An isoleucine projects from a helix of the Treponema Rep protein, with acidic side chains to one side and a histidine and several nonpolar residues to the other. This surface is the site for our nanobody. All structures and outcomes here come from prediction, and no affinity has been measured.

Target: MYFSKKRIKALSEIIQNSGTTSIKSTFDIGWCDVLELKDTVDILFHAWSIFWKKQYYSRHLAFKGILRRLRITYDTKKECCKPYISLLVLLPTGDTDIRNIEHRLYIAWIKALGQHTDAAVSVAVIEKEAMEETVRVFCTADTIKHSERNDEPTRVGRAIEECIKAAKGRHRFVAVGGLFKNI

Starting nanobody: QVQLQESGGGLVQAGGSLRLSCAASGRTSSLAWMGWFRQAPGKEREFVAAVWIPGGLTYYADSVKGRFTISRDNAKNTVFLQMNSLKPEDTAVYYCAGRRAASLARRPERYDYWGKGTQVTVSS

Co-folded model of the target and the binder:
Amino acid sequence: MYFSKKRIKALSEIIQNSGTTSIKSTFDIGWCDVLELKDTVDILFHAWSIFWKKQYYSRHLAFKGILRRLRITYDTKKECCKPYISLLVLLPTGDTDIRNIEHRLYIAWIKALGQHTDAAVSVAVIEKEAMEETVRVFCTADTIKHSERNDEPTRVGRAIEECIKAAKGRHRFVAVGGLFKNI
Amino acid sequence: QVQLQESGGGLVQAGGSLRLSCAASGRTSSLAWMGWFRQAPGKEREFVAAVWIPGGLTYYADSVKGRFTISRDNAKNTVFLQMNSLKPEDTAVYYCAGRRAASLARRPERYDYWGKGTQVTVSS
């Protein structure tokens, strides 16, 4: 589900020409055992649905554009993994208080998850100088992080691949909204 | 701090039903999961069922799917396990468990709070 080079360039141009701040953000639910990954991904997307519905109706943030991806980080030695939602976001004109945005997103996220401490939200501004490279990396990165060391499948890598295959029919791993839909 | 108290165990004939209850008290808003484990004599404690408290999603061990139903009453901070079509191999001490992390876990060491257990005995 990778974007074409043409679509990546168009996306970068929309962001660069917007005149507003662009951010990367992540939303996680902490680490899980590899064998629980499939069901944990279901929880992650369910929590995202609760979170997004509240943001949409409450109008706390009015994102001009959003690109959402599922990513999975894993630790082969500990046999655990961390599924998370990764975003590219185009903010409304004039909203530059990134620390406040991060805090509000965090509060909404932990409410969607049931008020526990293992979850995190991060927000980083995308610098103008790194805009095209950041967008390209975001769009072309594999769903699985830290699996590129070699081609030999491991028990952990095989379990993650099976989770991904099962989850693709149930969830959209890539979703696009707002101005980014015009590509 | 969360305290968990099971009730509803007992003796039942094979094919019968029982309903277990687990009342949670204390800082119950810290729980993301509540669930049930069981331990038969000479065996390790094993996962039976869990419910994700915020969204109500439920998960079951393969050995109990279709026979057991986990449910909750959020107003009373209580979780239930309806056990139907009971078999002698369901005989065990049943433990209520609570987990703070949002990710699903089926291993007992991933759960933070435990009840004292209630005995379920299924006779032939």

Numbering runs sequentially along each chain, not by an antibody scheme. The isoleucine is target I43, and the binder's W33 in CDR1 and W52 in CDR2 both rest on it. The binder's CDR3 arginines, R106, R107 and R110, pair with the acidic patch of target D33, E36 and D39.

The first swap, Y59G in CDR2, sends computed binding sharply down. The tyrosine lies against target D39, and with glycine there is no reliable model of the complex. Losing the whole side chain probably removes support along the helix.

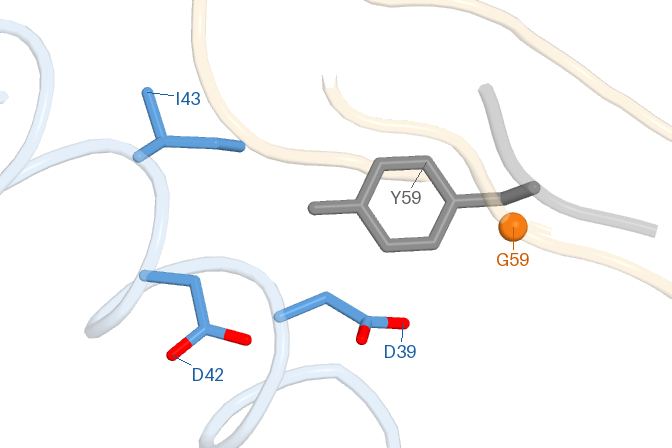
Y59G beside target D39, D42 and I43, with the old side chain gray, the new residue orange and the target blue. Throughout, dashed lines are the polar contacts of just the one model drawn; the text follows the consensus of the predictions, so the two can differ.

Together, L104Y and R106E in CDR3 are expected to reduce affinity greatly. Binder L104 touches target D39, while R106 forms salt bridges to target E36 and D39. The variant has no dependable placement. A glutamate facing those acids suggests repulsion, though the tyrosine may contribute too.

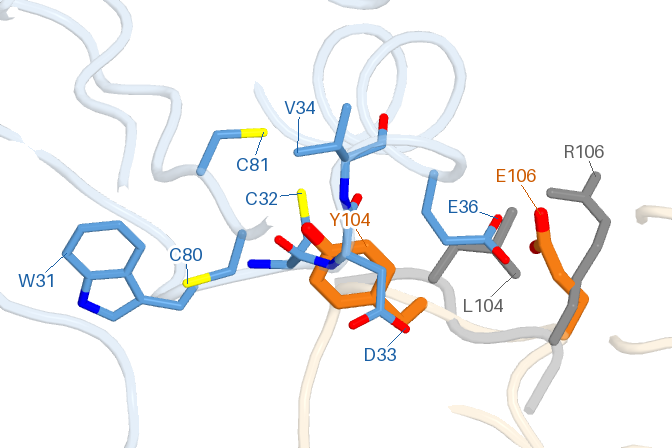
L104Y and R106E laid onto the earlier design's pose, near target W31, C32, D33 and E36.

With Y59R, computed binding goes down. Arginine keeps the contact with target D39 and adds salt bridges to it and D42, but also approaches the positive target K38. Binder S103 loses its contacts with target W31 and C32. The new ion pairs apparently do not cover these costs.

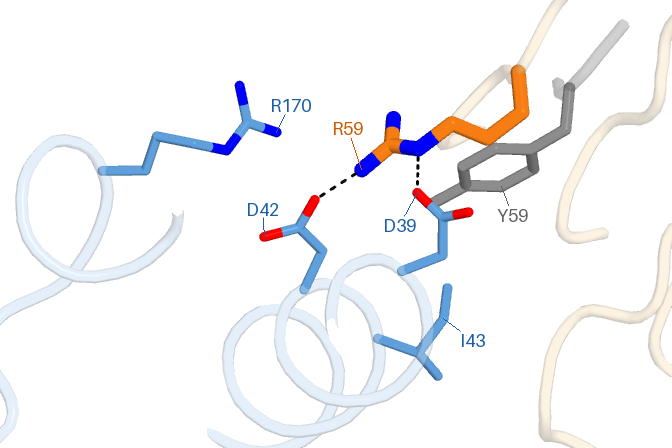
Y59R with target D39, D42, I43 and R170.

Pairing S103P with A105S in CDR3 raises computed binding markedly. Proline gives up the serine's hydrogen bond to the target W31 backbone, keeps target C32 and T40, and reaches target I29. Position 105 only skims the acidic patch before and after. Proline may stiffen the loop while offering nonpolar surface, but neither swap is tested alone. Both enter the working design.

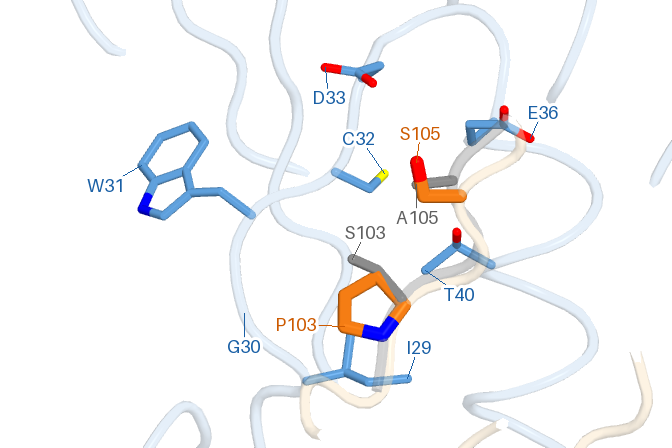
S103P and A105S with target I29 through D33, E36 and T40.

W33I in CDR1 is expected to enhance affinity. Tryptophan leans on target I43, whereas isoleucine hardly reaches it. Elsewhere, binder W52, L57 and A102 pick up target L113, D42 and H116 respectively, although binder P54 and P103 shed some contact. Perhaps the smaller residue lets its neighbours settle better. The swap is kept.

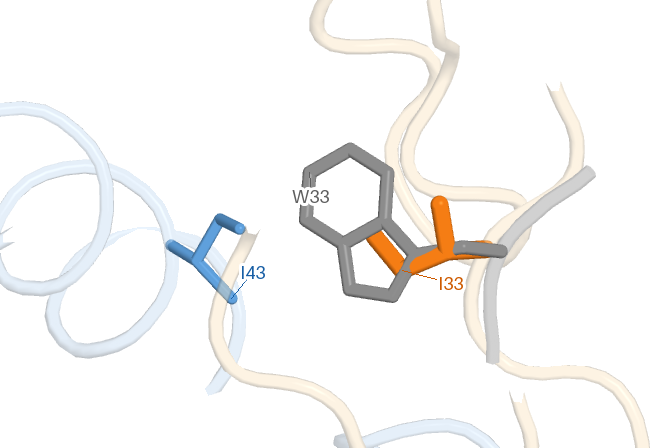
W33I next to target I43.

Computed binding falls steeply with W52Y in CDR2. The tryptophan spans target I43, H46, A47, I50 and L113 and hydrogen-bonds to the L113 backbone. Tyrosine keeps that bond and adds one to the target A112 backbone, but no longer covers A47 or I50. The breadth of the indole seems to matter more than an extra polar contact.

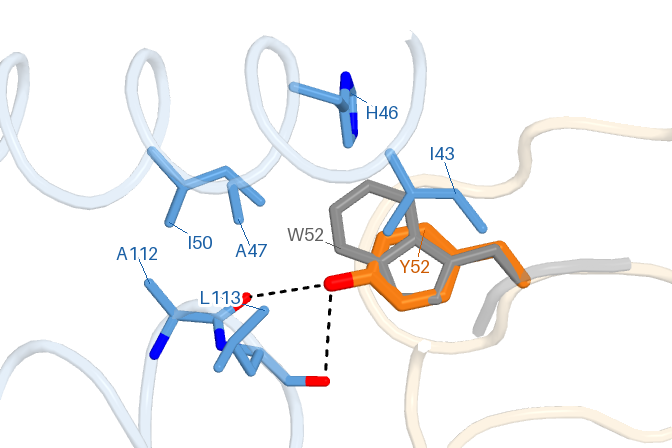
W52Y among target I43, H46, A47, I50, A112 and L113.

The variant carrying I33E in CDR1 and G55T in CDR2 has much lower computed binding. The old residues only graze target I43 and I50 respectively, and no trustworthy complex emerges afterward. A charge beside I43 could be costly, as could losing a flexible glycine, but the contacts cannot decide.

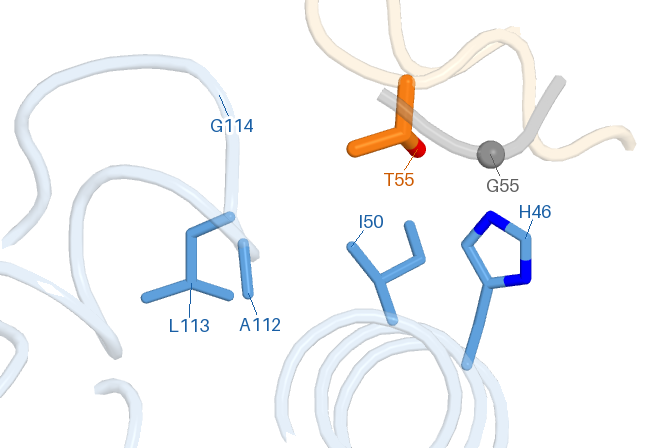
G55T near target H46, I50 and A112 through G114.

A large drop in computed binding follows P54Y with Y59L, both in CDR2. In the working design, the proline sits against target G114 and the tyrosine covers target D39 and I43. The variant cannot be placed with confidence, so crowding at 54 and lost coverage at 59 remain guesses.

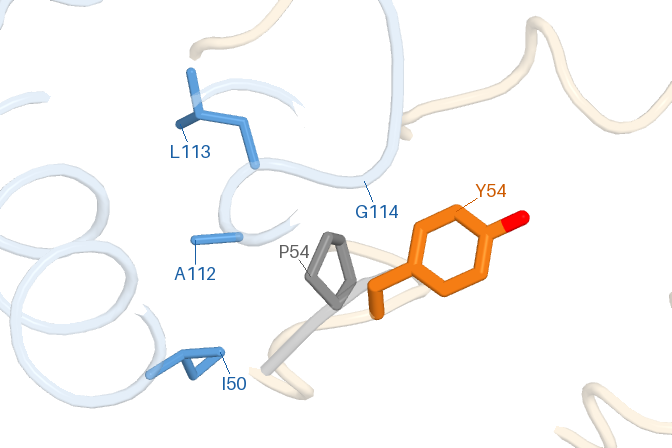
P54Y with target I50, A112, L113 and G114.

L57I in CDR2 leaves computed binding essentially unchanged. Leucine lies across target D42, I43 and H46. Isoleucine retains only H46, while binder Y59 gains a hydrogen bond to target D42. These changes may offset one another, and the working design keeps leucine.

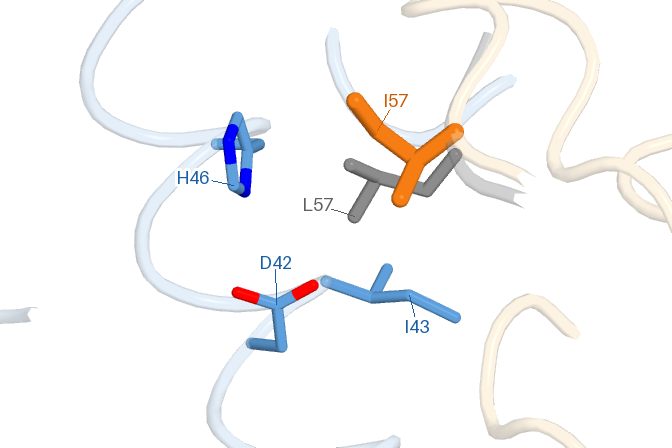
L57I against target D42, I43 and H46.

Combining Y59M with A101R in CDR3 is expected to reduce affinity substantially. Methionine holds target D39 but lets go of I43. Arginine meets target H116, which alanine barely reaches, and forms a salt bridge to target D118, while binder A102 loses target I29. The missing aromatic ring would fit the earlier results at 59, though the arginine may share responsibility.

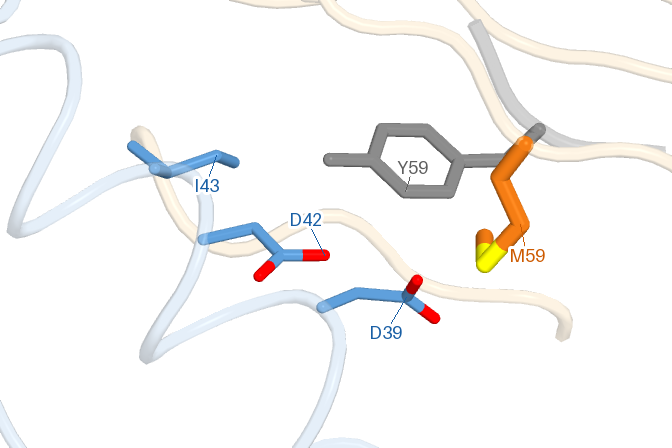
Y59M beside target D39, D42 and I43.

When G55V in CDR2 accompanies P103L in CDR3, computed binding goes far down. Valine now presses on target I50, and leucine trades the proline's contact with target H116 for G30 and C32. Meanwhile binder W52, L57 and A102 lose target I50, I43 and I29 respectively. The added bulk may displace neighbours that already fit.

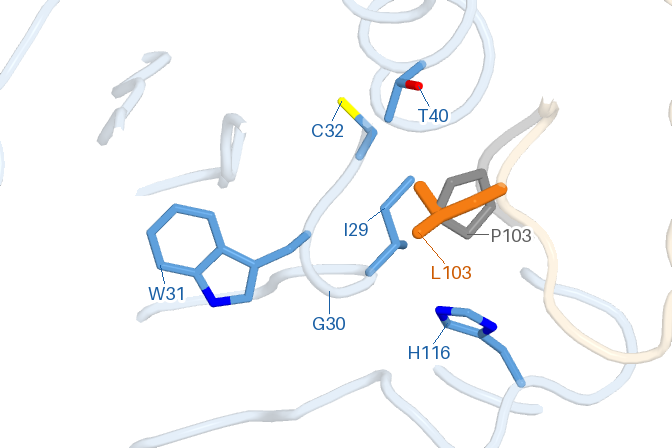
P103L with target I29 through C32, T40 and H116.

W52Q brings a severe fall in computed binding. In place of the tryptophan's broad contact from target I43 to I50 and across to L113, there is no credible bound arrangement. Glutamine can donate a hydrogen bond but offers little nonpolar surface, which again points to the large ring.

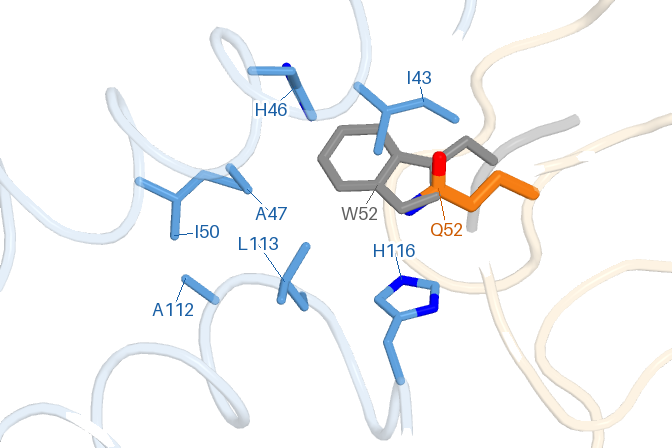
W52Q among target I43, H46, A47, I50 and L113.

L57K plus S105D is expected to reduce affinity heavily. The leucine covers target D42, I43 and H46, and the serine brushes target E36. The variant yields no reliable pose. Aspartate may be repelled by E36, and lysine may suit the helix less well than leucine, but the effects cannot be separated.

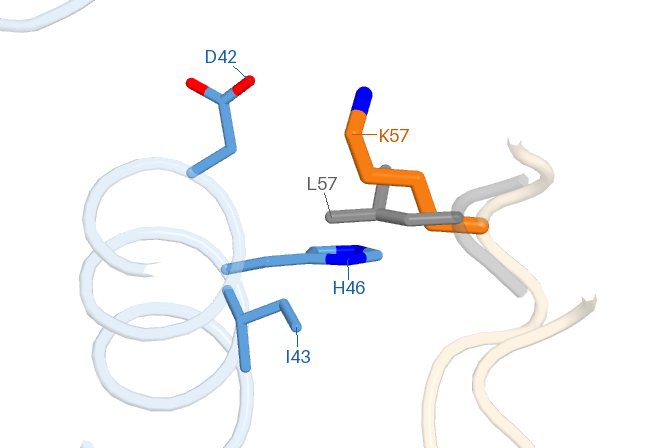
L57K with target D42, I43 and H46.

Computed binding goes up with L104F in CDR3. Leucine touches target D39, while phenylalanine lies against both target E36 and D39, and its backbone hydrogen-bonds to target T40. Binder P103 gains target G30 and W31, and binder Y59 bonds to the target D39 backbone. The flat ring plausibly seats the loop more snugly along the helix, and it joins the working design.

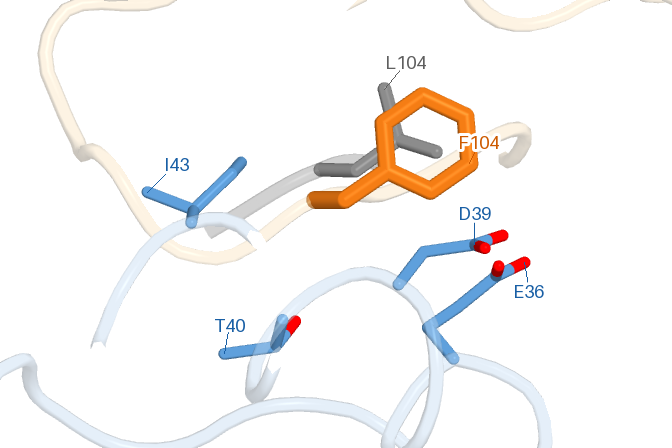
L104F alongside target E36, D39, T40 and I43.

Making L57G in CDR2 with A102M in CDR3 lowers computed binding drastically. Glycine removes the side chain covering target D42, I43 and H46. Methionine replaces an alanine tucked among target I29, L113 and Q115. With no convincing model of the variant, a gap at one position and crowding at the other are both possible.

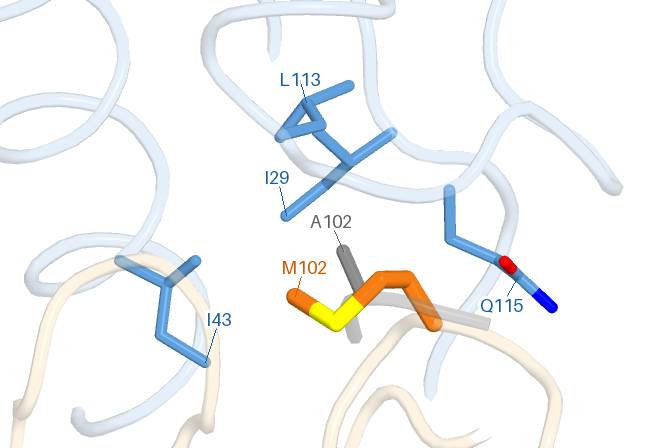
A102M with target I29, I43, L113 and Q115.

At the same positions, L57R and A102V are expected to reduce affinity by a wide margin. Arginine still lies on target D42 and I43 and hydrogen-bonds to H46. Valine keeps only target I29, losing L113 and the backbone hydrogen bond to Q115, and binder W52 slips off target I50. Position 102 may have little spare room, although the arginine could also be responsible.

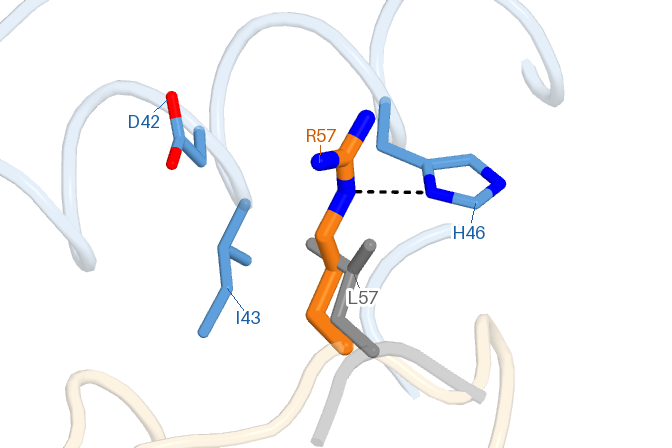
L57R beside target D42, I43 and H46.

The best design overall carries W33I, S103P, L104F and A105S. Its computed binding is far above that of the starting nanobody, and its interface is predicted with confidence.

Final nanobody: QVQLQESGGGLVQAGGSLRLSCAASGRTSSLAIMGWFRQAPGKEREFVAAVWIPGGLTYYADSVKGRFTISRDNAKNTVFLQMNSLKPEDTAVYYCAGRRAAPFSRRPERYDYWGKGTQVTVSS

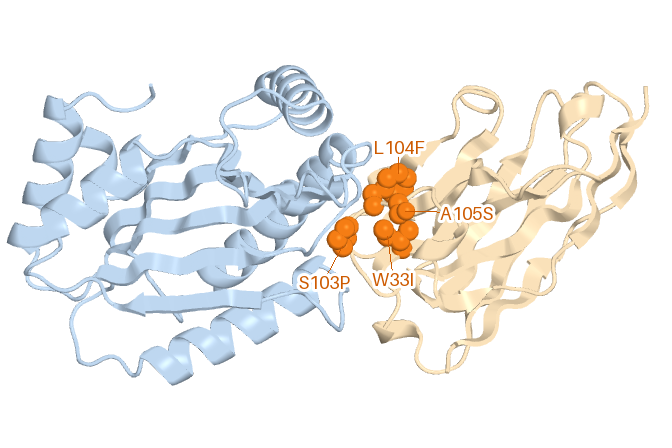
The final complex, with the target pale blue, the binder pale orange and the side chains changed from the start as orange spheres.

Against this target, the predictions favor broad aromatic and nonpolar coverage of the helix around I43. In CDR2, that means tryptophan at 52, tyrosine at 59 and leucine or isoleucine at 57, with P54 resting on target A112 through G114. At binder position 33, isoleucine is preferred to the bulkier tryptophan. In CDR3, they favor phenylalanine at 104 and, on the evidence of paired swaps only, a small alanine at 102 and proline at 103. The binder's R106, R107 and R110 supply positive charge opposite target E36 and D33, though the latter two arginines are never varied.

The predictions argue against shrinking the aromatics at 52 and 59 and, less directly, against acids facing the acidic patch or extra bulk at 54, 55, 102 and 103. A new salt bridge or hydrogen bond is not expected to help if it comes at the expense of the existing fit.